# A nanobody against a bacterial restriction endonuclease

Target, a bacterial restriction endonuclease: MLLQQDVLEDIEIALQRLSNLATFWDGKKSILELKTANYNWRQMEWWSFYFEYLCFQKLREHFQIPGDRFGRVKTASFDLKRNINWDLKAKAIKSDDHRSILNDMSAIQRSIEQYGAHGLIIGLCDVEYNDNNRTFQTWHEQLKGGKSKYEIERLQRTSISRYRKTRADLLEILFLVINRENEQFLEIYHQGRNSNGQPRPPKYMLNYDEIDRFLVKELRYSDSE

Starting nanobody, numbered sequentially along the chain: QVQLVESGGGLVQAGGSLRLSCAASGRVKSIRYMGWFRQAPGKEREFVAAISRLFGSTYYADSVKGRFTISRDNAKNTVYLQMNSLKPEDTAVYYCAAIDRWVTSDRLNEVDYWGQGTQVTVSS

Here is the predicted structure of the unmutated complex.
């Protein structure tokens, strides 16, 4: 893949800034950091938002962070901007789903039209399901100002907890570039209809079995552990 | 950096079954794909099956689809090849393989590490 120098420059800066991330994430500590930052701390998938938060903290001196990312509603189409637009994504490796839903297809197409390429920074995470007694879930619900511990446990005692990712390990970061040559290898995610009957806008979807078609650089943390 | 040790080879009658195992050791966290190749006498080594270590996607040569099943146990860093409905044409030395890079499915022959091989013989 022949790449623009501007794209390579963005990647090299991000590579250097992200080389020293903490890779061992405790769920409670991470949620409390997100809460202090007012960034998606209520979300069940805390590890994916924690990856985004860490990237914002490391990259903000070199990348623009468009919109009001720390308010109630996301107000920007893309996560980061330097020479091109970049989206952040975290992916759990133990998922049965070998795909990630990306941004709106039209947004990615406009990004490529405007800058010649669109970037993805993907954190591959090994997440652990180990909250068998639901103490992590109960703690998080109470932190949100929700129901009492008794009420939370009563409502949830009959279901298997998928919420119970209590730790995560960041194994590596992938730098992917989408351009006019390789866009054809993305899949399209079609959604149903809105409540008003109109079709929802389609999104692109990344198939991790085809990741070599987009991969420019990787940063591996895991082999020294 | 990565060592691969095969086991489970042997002699079996046509129509029979055999299960191969391959245990990986060393820098196993770097492995992206594990799989099996085979080499019959006088022939080149050919792809049989592979599995993505991180995501579990499976890939098969046309000659073995429906008869062979690859699976994994990541806790033991081991992959298995269940070979059913064996034919004399399946007779070969079977090699475990590992790839420590991301590749597209049509490049699974770009192997980084090989095992020493285990003989499978299918008698008529």
């Amino acid at each position: 893949m022949l790449l623009q120098q501007d794209v390579l420059e963005d990647i090299e800066i991000a590579l250097q800034r992200l080389s020293n991330l903490a890779t061992f994430w405790d769920g409670k500590k991470s949620i409390l950091e997100l809460k202090t930052a007012n960034y998606n701390w209520r979300q069940m998938e805390w590890w994916s938002f924690y990856f985004e938060y860490l990237c914002f903290q490391k990259l903000r001196e070199h990348f623009q962070i468009p919109g009001d990312r720390f308010g109630r509603v996301k107000t920007a189409s893309f996560d980061l901007k330097r020479n091109i637009n970049w989206d952040l994504k975290a992916k759990a490796i133990k998922s049965d789903d070998h795909r990630s839903i990306l941004n709106d297809m039209s947004a990615i197409q406009r990004s490529i039209e405007q800058y010649g390429a669109h970037g993805l920074i993907i954190g591959l995470c090994d997440v652990e399901y180990n909250d068998n007694n639901r103490t992590f879930q109960t703690w998080h619900e109470q932190l949100k100002g929700g129901k009492s511990k008794y009420e939370i446990e009563r409502l949830q005692r009959t279901s298997i907890s998928r919420y119970r990712k209590t730790r995560a390990d960041l194994l590596e970061i992938l730098f992917l570039v989408i351009n006019r040559e390789n866009e054809q290898f993305l899949e399209i995610y079609h959604q149903g209809r809105n409540s008003n009957g109109q079709p929802r806008p389609p999104k692109y979807m990344l198939n991790y079995d085809e990741i070599d078609r987009f991969l420019v650089k990787e940063l591996r943390y895991s082999d020294s552990e | 950096q990565v060592q691969l040790v095969e086991s489970g080879g042997g002699l079996v009658q046509a129509g029979g079954s055999l299960r191969l195992s391959c245990a990986a050791s060393g820098r196993v966290k770097s492995i992206r794909y594990m799989g099996w190749f085979r080499q019959a006498p006088g022939k080149e080594r050919e792809f049989v099956a592979a599995i993505s270590r991180l995501f579990g996607s499976t890939y098969y040569a046309d000659s073995v689809k429906g008869r062979f099943t690859i699976s994994r146990d990541n806790a033991k860093n081991t992959v298995y090849l269940q070979m059913n409905s064996l034919k004399p044409e399946d007779t070969a030395v079977y090699y475990c393989a590992a790839i420590d890079r991301w590749v597209t499915s049509d490049r699974l022959n770009e192997v980084d590490y090989w095992g020493q091989g285990t003989q499978v013989t299918v008698s008529s």

All structures and effects on binding here were computed from a predictive model's view of the interface, not measured.

## CDR3 at the target's hydrophobic patch

The first mutant changed W to Y at position 102 and came out about level with the starting design in the prediction. The tryptophan had rested against the target's L124, I211 and L215 and hydrogen-bonded to E218. Tyrosine kept I211 and L215, gave up L124 and bonded to E172 instead, apparently an even trade. The starting design remained the running best.

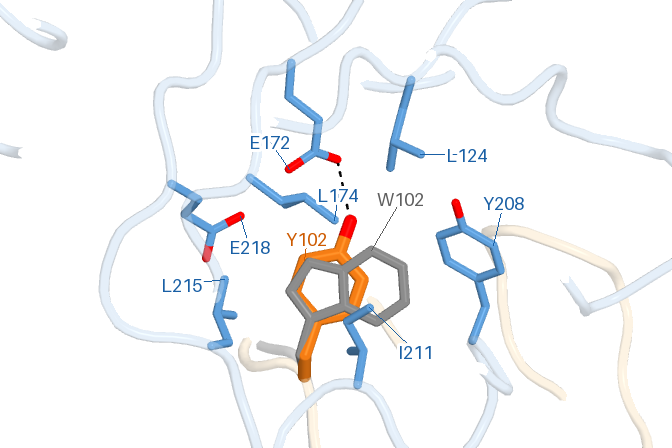
W to Y at position 102 near target E172, I211, L215 and E218, with the old side chain gray, the new one orange and target residues blue. These views use one predicted model apiece and draw its polar contacts as dashes; the text counts only contacts that most of the models share.

## CDR1 and CDR2 around target I93 and E172

Changing K to R at position 29, S to R at position 30 and L to F at position 54 put the next mutant ahead in the prediction. In CDR2, leucine had only grazed the target's I93 and L124, whereas the larger phenylalanine settled against both. In CDR1, R29 leaned on target E225, while R30 sat near the like charge of target R220. The binder's Y59 also gained a hydrogen bond to target D209, and its framework R72 a salt bridge to target D96. Better hydrophobic packing plausibly helped, though no edit was isolated. All three were carried forward.

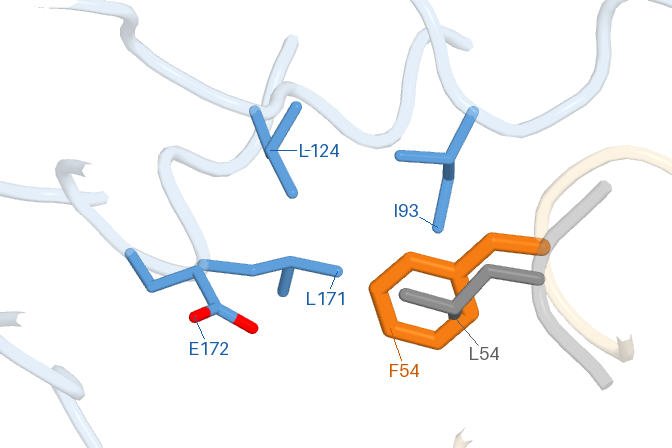
L to F at position 54, beside target I93, L124, L171 and E172.

R to S at position 30, R to K at position 32 and F to L at position 54 together finished roughly even with the running best and were not kept. R32 in CDR1 had paired with the target's E172 and E218; lysine held only E172. Leucine lost the packing against target L124 but retained I93, and its backbone hydrogen-bonded to that of target K94 and S95. Those bonds may have compensated for the missing ring.

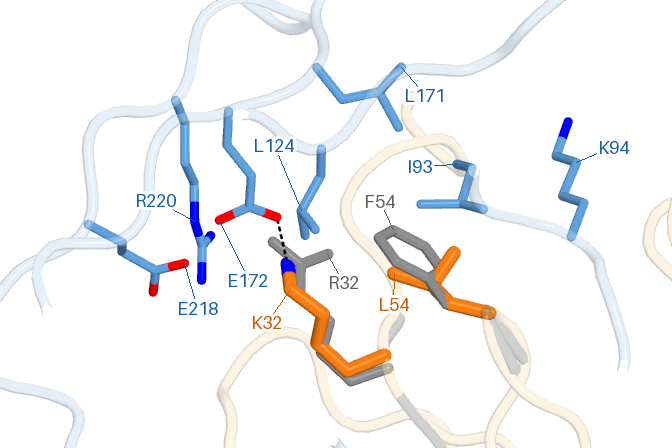
F to L at position 54 and R to K at position 32, with target I93, K94, L124, E172 and E218.

With R to K at position 29, F to L at position 54 and S to T at position 105, the mutant came out behind in the prediction. Lysine still lay against target E225, and position 105 in CDR3 stayed at the fringe of the interface. This time leucine merely brushed target I93 and L124 without gaining backbone bonds, and the binder's R72 lost target D96. Those losses seem the likeliest explanation.

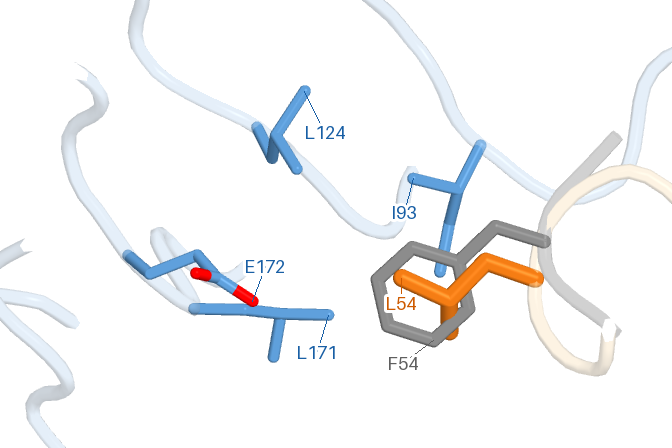
F to L at position 54, among target I93, L124, L171 and E172.

Another mutant combined F to L at position 54, S to G at position 57 and T to P at position 104, and the prediction placed it far behind. Leucine kept target I93 and made a backbone bond to K94. Glycine, having no hydroxyl, gave up the serine's hydrogen bonds to target H98 and D209. In CDR3, threonine had lain against target R213; proline lay against D212 instead, and the binder's R107 lost its salt bridge to that aspartate. Polar contacts went in both loops, so the blame could not be assigned to one edit.

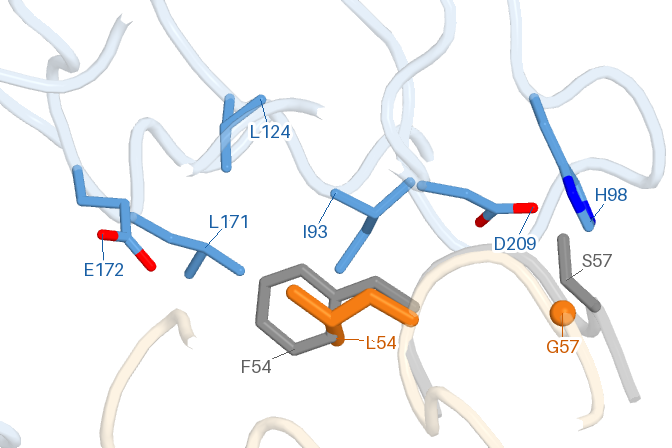
F to L at position 54 and S to G at position 57, with target I93, H98, L124 and D209.

R to W at position 29, R to H at position 32 and Y to L at position 59 came out far behind in the prediction. Tryptophan only skimmed target S222 and D223, and leucine could not replace the tyrosine's hydrogen bond to target D209. Histidine, shorter than arginine and mostly neutral, offered a hydrogen bond to target E172 in place of salt bridges to E172 and E218. New hydrogen bonds elsewhere evidently did not make up the difference.

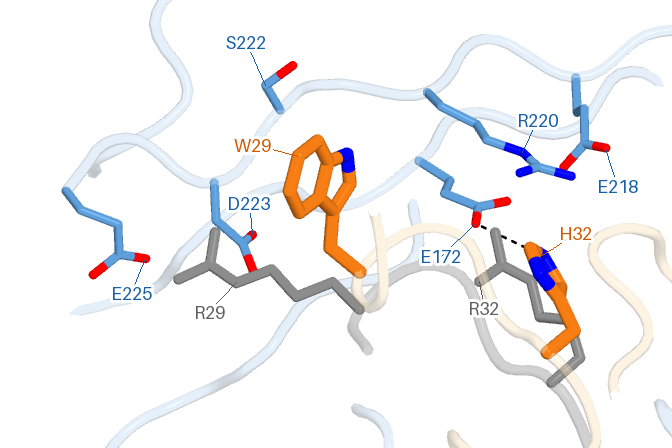
R to W at position 29 and R to H at position 32, near target E172, E218, S222, D223 and E225.

The mutant carrying R to H at position 32, F to L at position 54 and V to H at position 103 also fell far behind in the prediction. It could not be placed reliably on the target, so its contacts offered no explanation, although it had again lost the positive charge facing target E172 and E218.

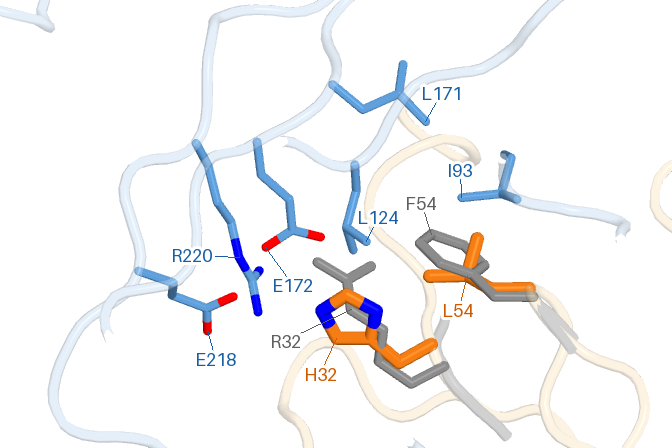
F to L at position 54 and R to H at position 32, with target I93, L124, E172 and E218.

A lone edit, R to E at position 32, left the design far behind in the prediction. The binding geometry was uncertain, but here the loss belonged to one position. A carboxylate facing the target's E172 and E218 would be expected to repel the groups that arginine had attracted.

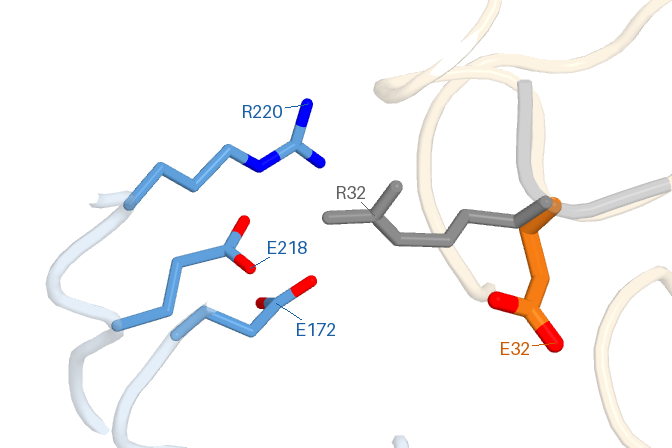
R to E at position 32, with the mutant laid onto the earlier design's pose beside target E172, E218 and R220.

Next came R to D at position 30, F to M at position 54 and V to N at position 103, which ended far behind in the prediction. No dependable arrangement of the complex emerged. An added acid near an acidic surface and the loss of an aromatic ring were both possible causes, but neither could be established.

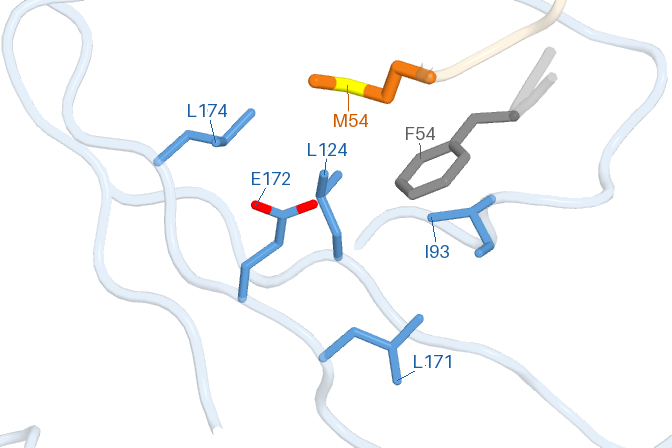
F to M at position 54, near target I93, L124, L171 and L174.

## CDR3 and CDR1 around target D212 and R220

V to I at position 103, by itself, came out ahead in the prediction and became the running best. Its own contacts did not explain why, since either side chain hardly reached target D209 and D212. Elsewhere, the binder's Y33 gained packing and a hydrogen bond with target D209, and its F55 made a backbone bond to target D97. The extra bulk may have acted indirectly, by adjusting how the loops sat.

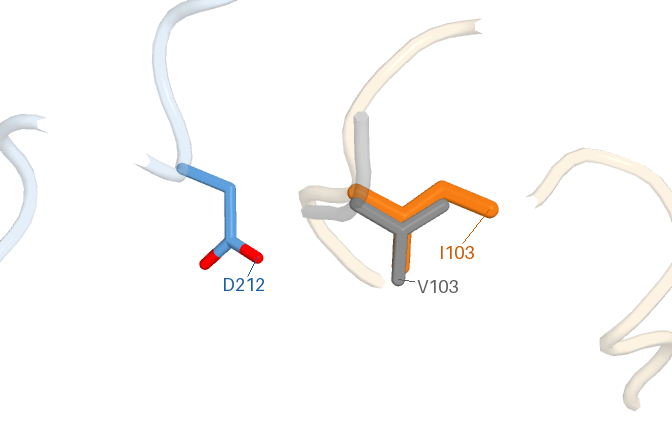
V to I at position 103, next to target D212.

On that background, R to Y at position 30, R to K at position 32 and W to Y at position 102 moved the design ahead in the prediction. R30 had by then formed a salt bridge with target D223, but it also pressed against the positive R220. Tyrosine removed that like-charge pairing, lay across target L171, E172 and R220, and hydrogen-bonded to the backbone of L171 and Y221. K32 preserved the salt bridges to target E172 and E218, while Y102 bonded to E172 and stayed against L174, I211 and L215.

The edits at 32 and 102 had each appeared in a level mutant earlier, which suggested a contribution from Y30 or from the combination. All three were carried forward.

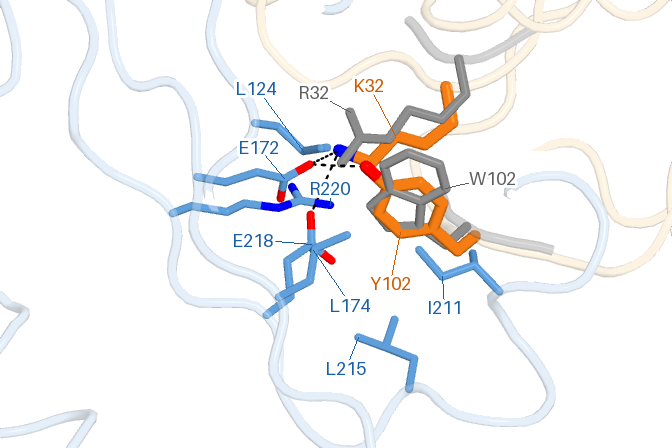
W to Y at position 102 and R to K at position 32, with target E172, L174, I211, L215 and E218.

## The CDR2 tip and the base of CDR3

R to H at position 29, F to M at position 55 and G to P at position 56 came out far behind the running best in the prediction. Histidine stayed against target L171 but lacked the salt bridge that R29 now made with target D169. F55 had nestled among target K91, H98, L124 and Y208, whereas methionine made only glancing contact with the target loop from S95 to H98. Proline may also have distorted the CDR2 turn, as the binder's F54 lost its backbone bond to target K94.

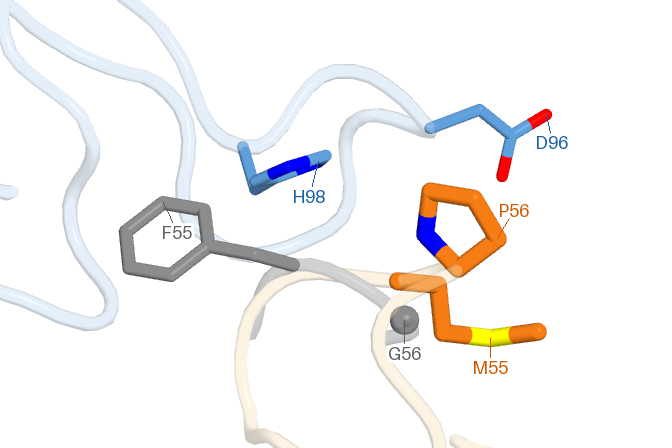
F to M at position 55 and G to P at position 56, with the old binder laid onto the new pose near target D96 and H98.

Changing D to E at position 100 made little difference in the prediction, and aspartate was retained. Either acid at this CDR3 position formed a salt bridge and a backbone hydrogen bond with target R220, so the extra length appeared to be tolerated without adding anything.

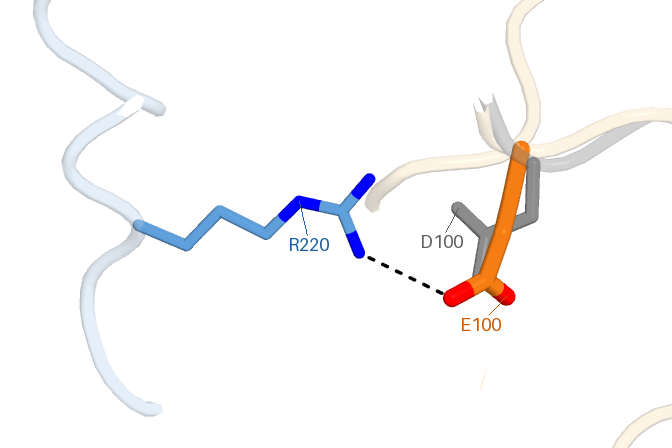
D to E at position 100, beside target R220.

R to Y at position 29, F to L at position 54 and F to V at position 55 put the mutant far behind in the prediction. Tyrosine found no lasting partner where arginine had engaged target D169 and L171. Leucine touched target I93 and Y208 but lost L124, L171 and the backbone bonds, and valine held only target H98. The smaller side chains probably covered this surface less well, though the loss at position 29 could also have mattered.

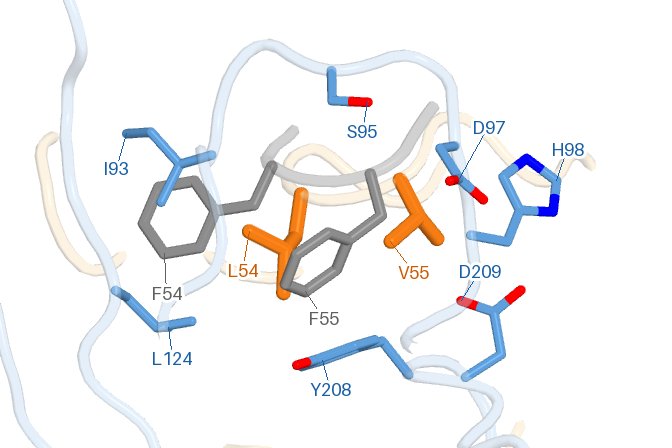
F to V at position 55 and F to L at position 54, with target I93, H98, L124 and Y208.

## The whole interface

The overall best design carried K to R at position 29, S to Y at position 30, R to K at position 32, L to F at position 54, W to Y at position 102 and V to I at position 103. It came out far ahead of the starting nanobody in the prediction, with a confidently modelled interface.

Final sequence: QVQLVESGGGLVQAGGSLRLSCAASGRVRYIKYMGWFRQAPGKEREFVAAISRFFGSTYYADSVKGRFTISRDNAKNTVYLQMNSLKPEDTAVYYCAAIDRYITSDRLNEVDYWGQGTQVTVSS

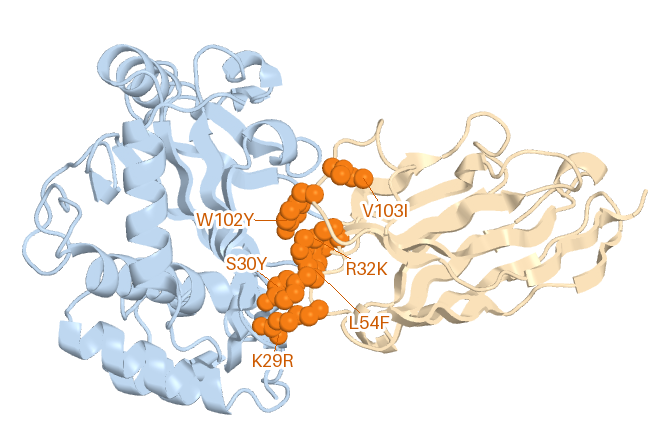
The whole final complex, with the target pale blue, the binder pale orange and side chains that differ from the start as orange spheres.

In CDR1, the predictions favored arginine or lysine at 32, facing target E172 and E218. The best combination also had tyrosine at 30 across target L171 and R220, and arginine at 29 by target D169. In CDR2, they favored phenylalanines at 54 and 55 over target I93, H98, L124 and Y208, with hydroxyls at 57 and 59 for target D209. In CDR3, they favored isoleucine over valine at 103, and accepted either acid at 100 and either tryptophan or tyrosine at 102. The binder's R72 and R107 added salt bridges to target D96 and D212.

The clearest thing to avoid was an acid at 32. Histidine at 32, smaller side chains at 55, polar residues at 103, loss of the hydroxyl at 57 or 59, and proline at 56 or 104 all appeared in mutants predicted to be far behind, though only alongside other edits.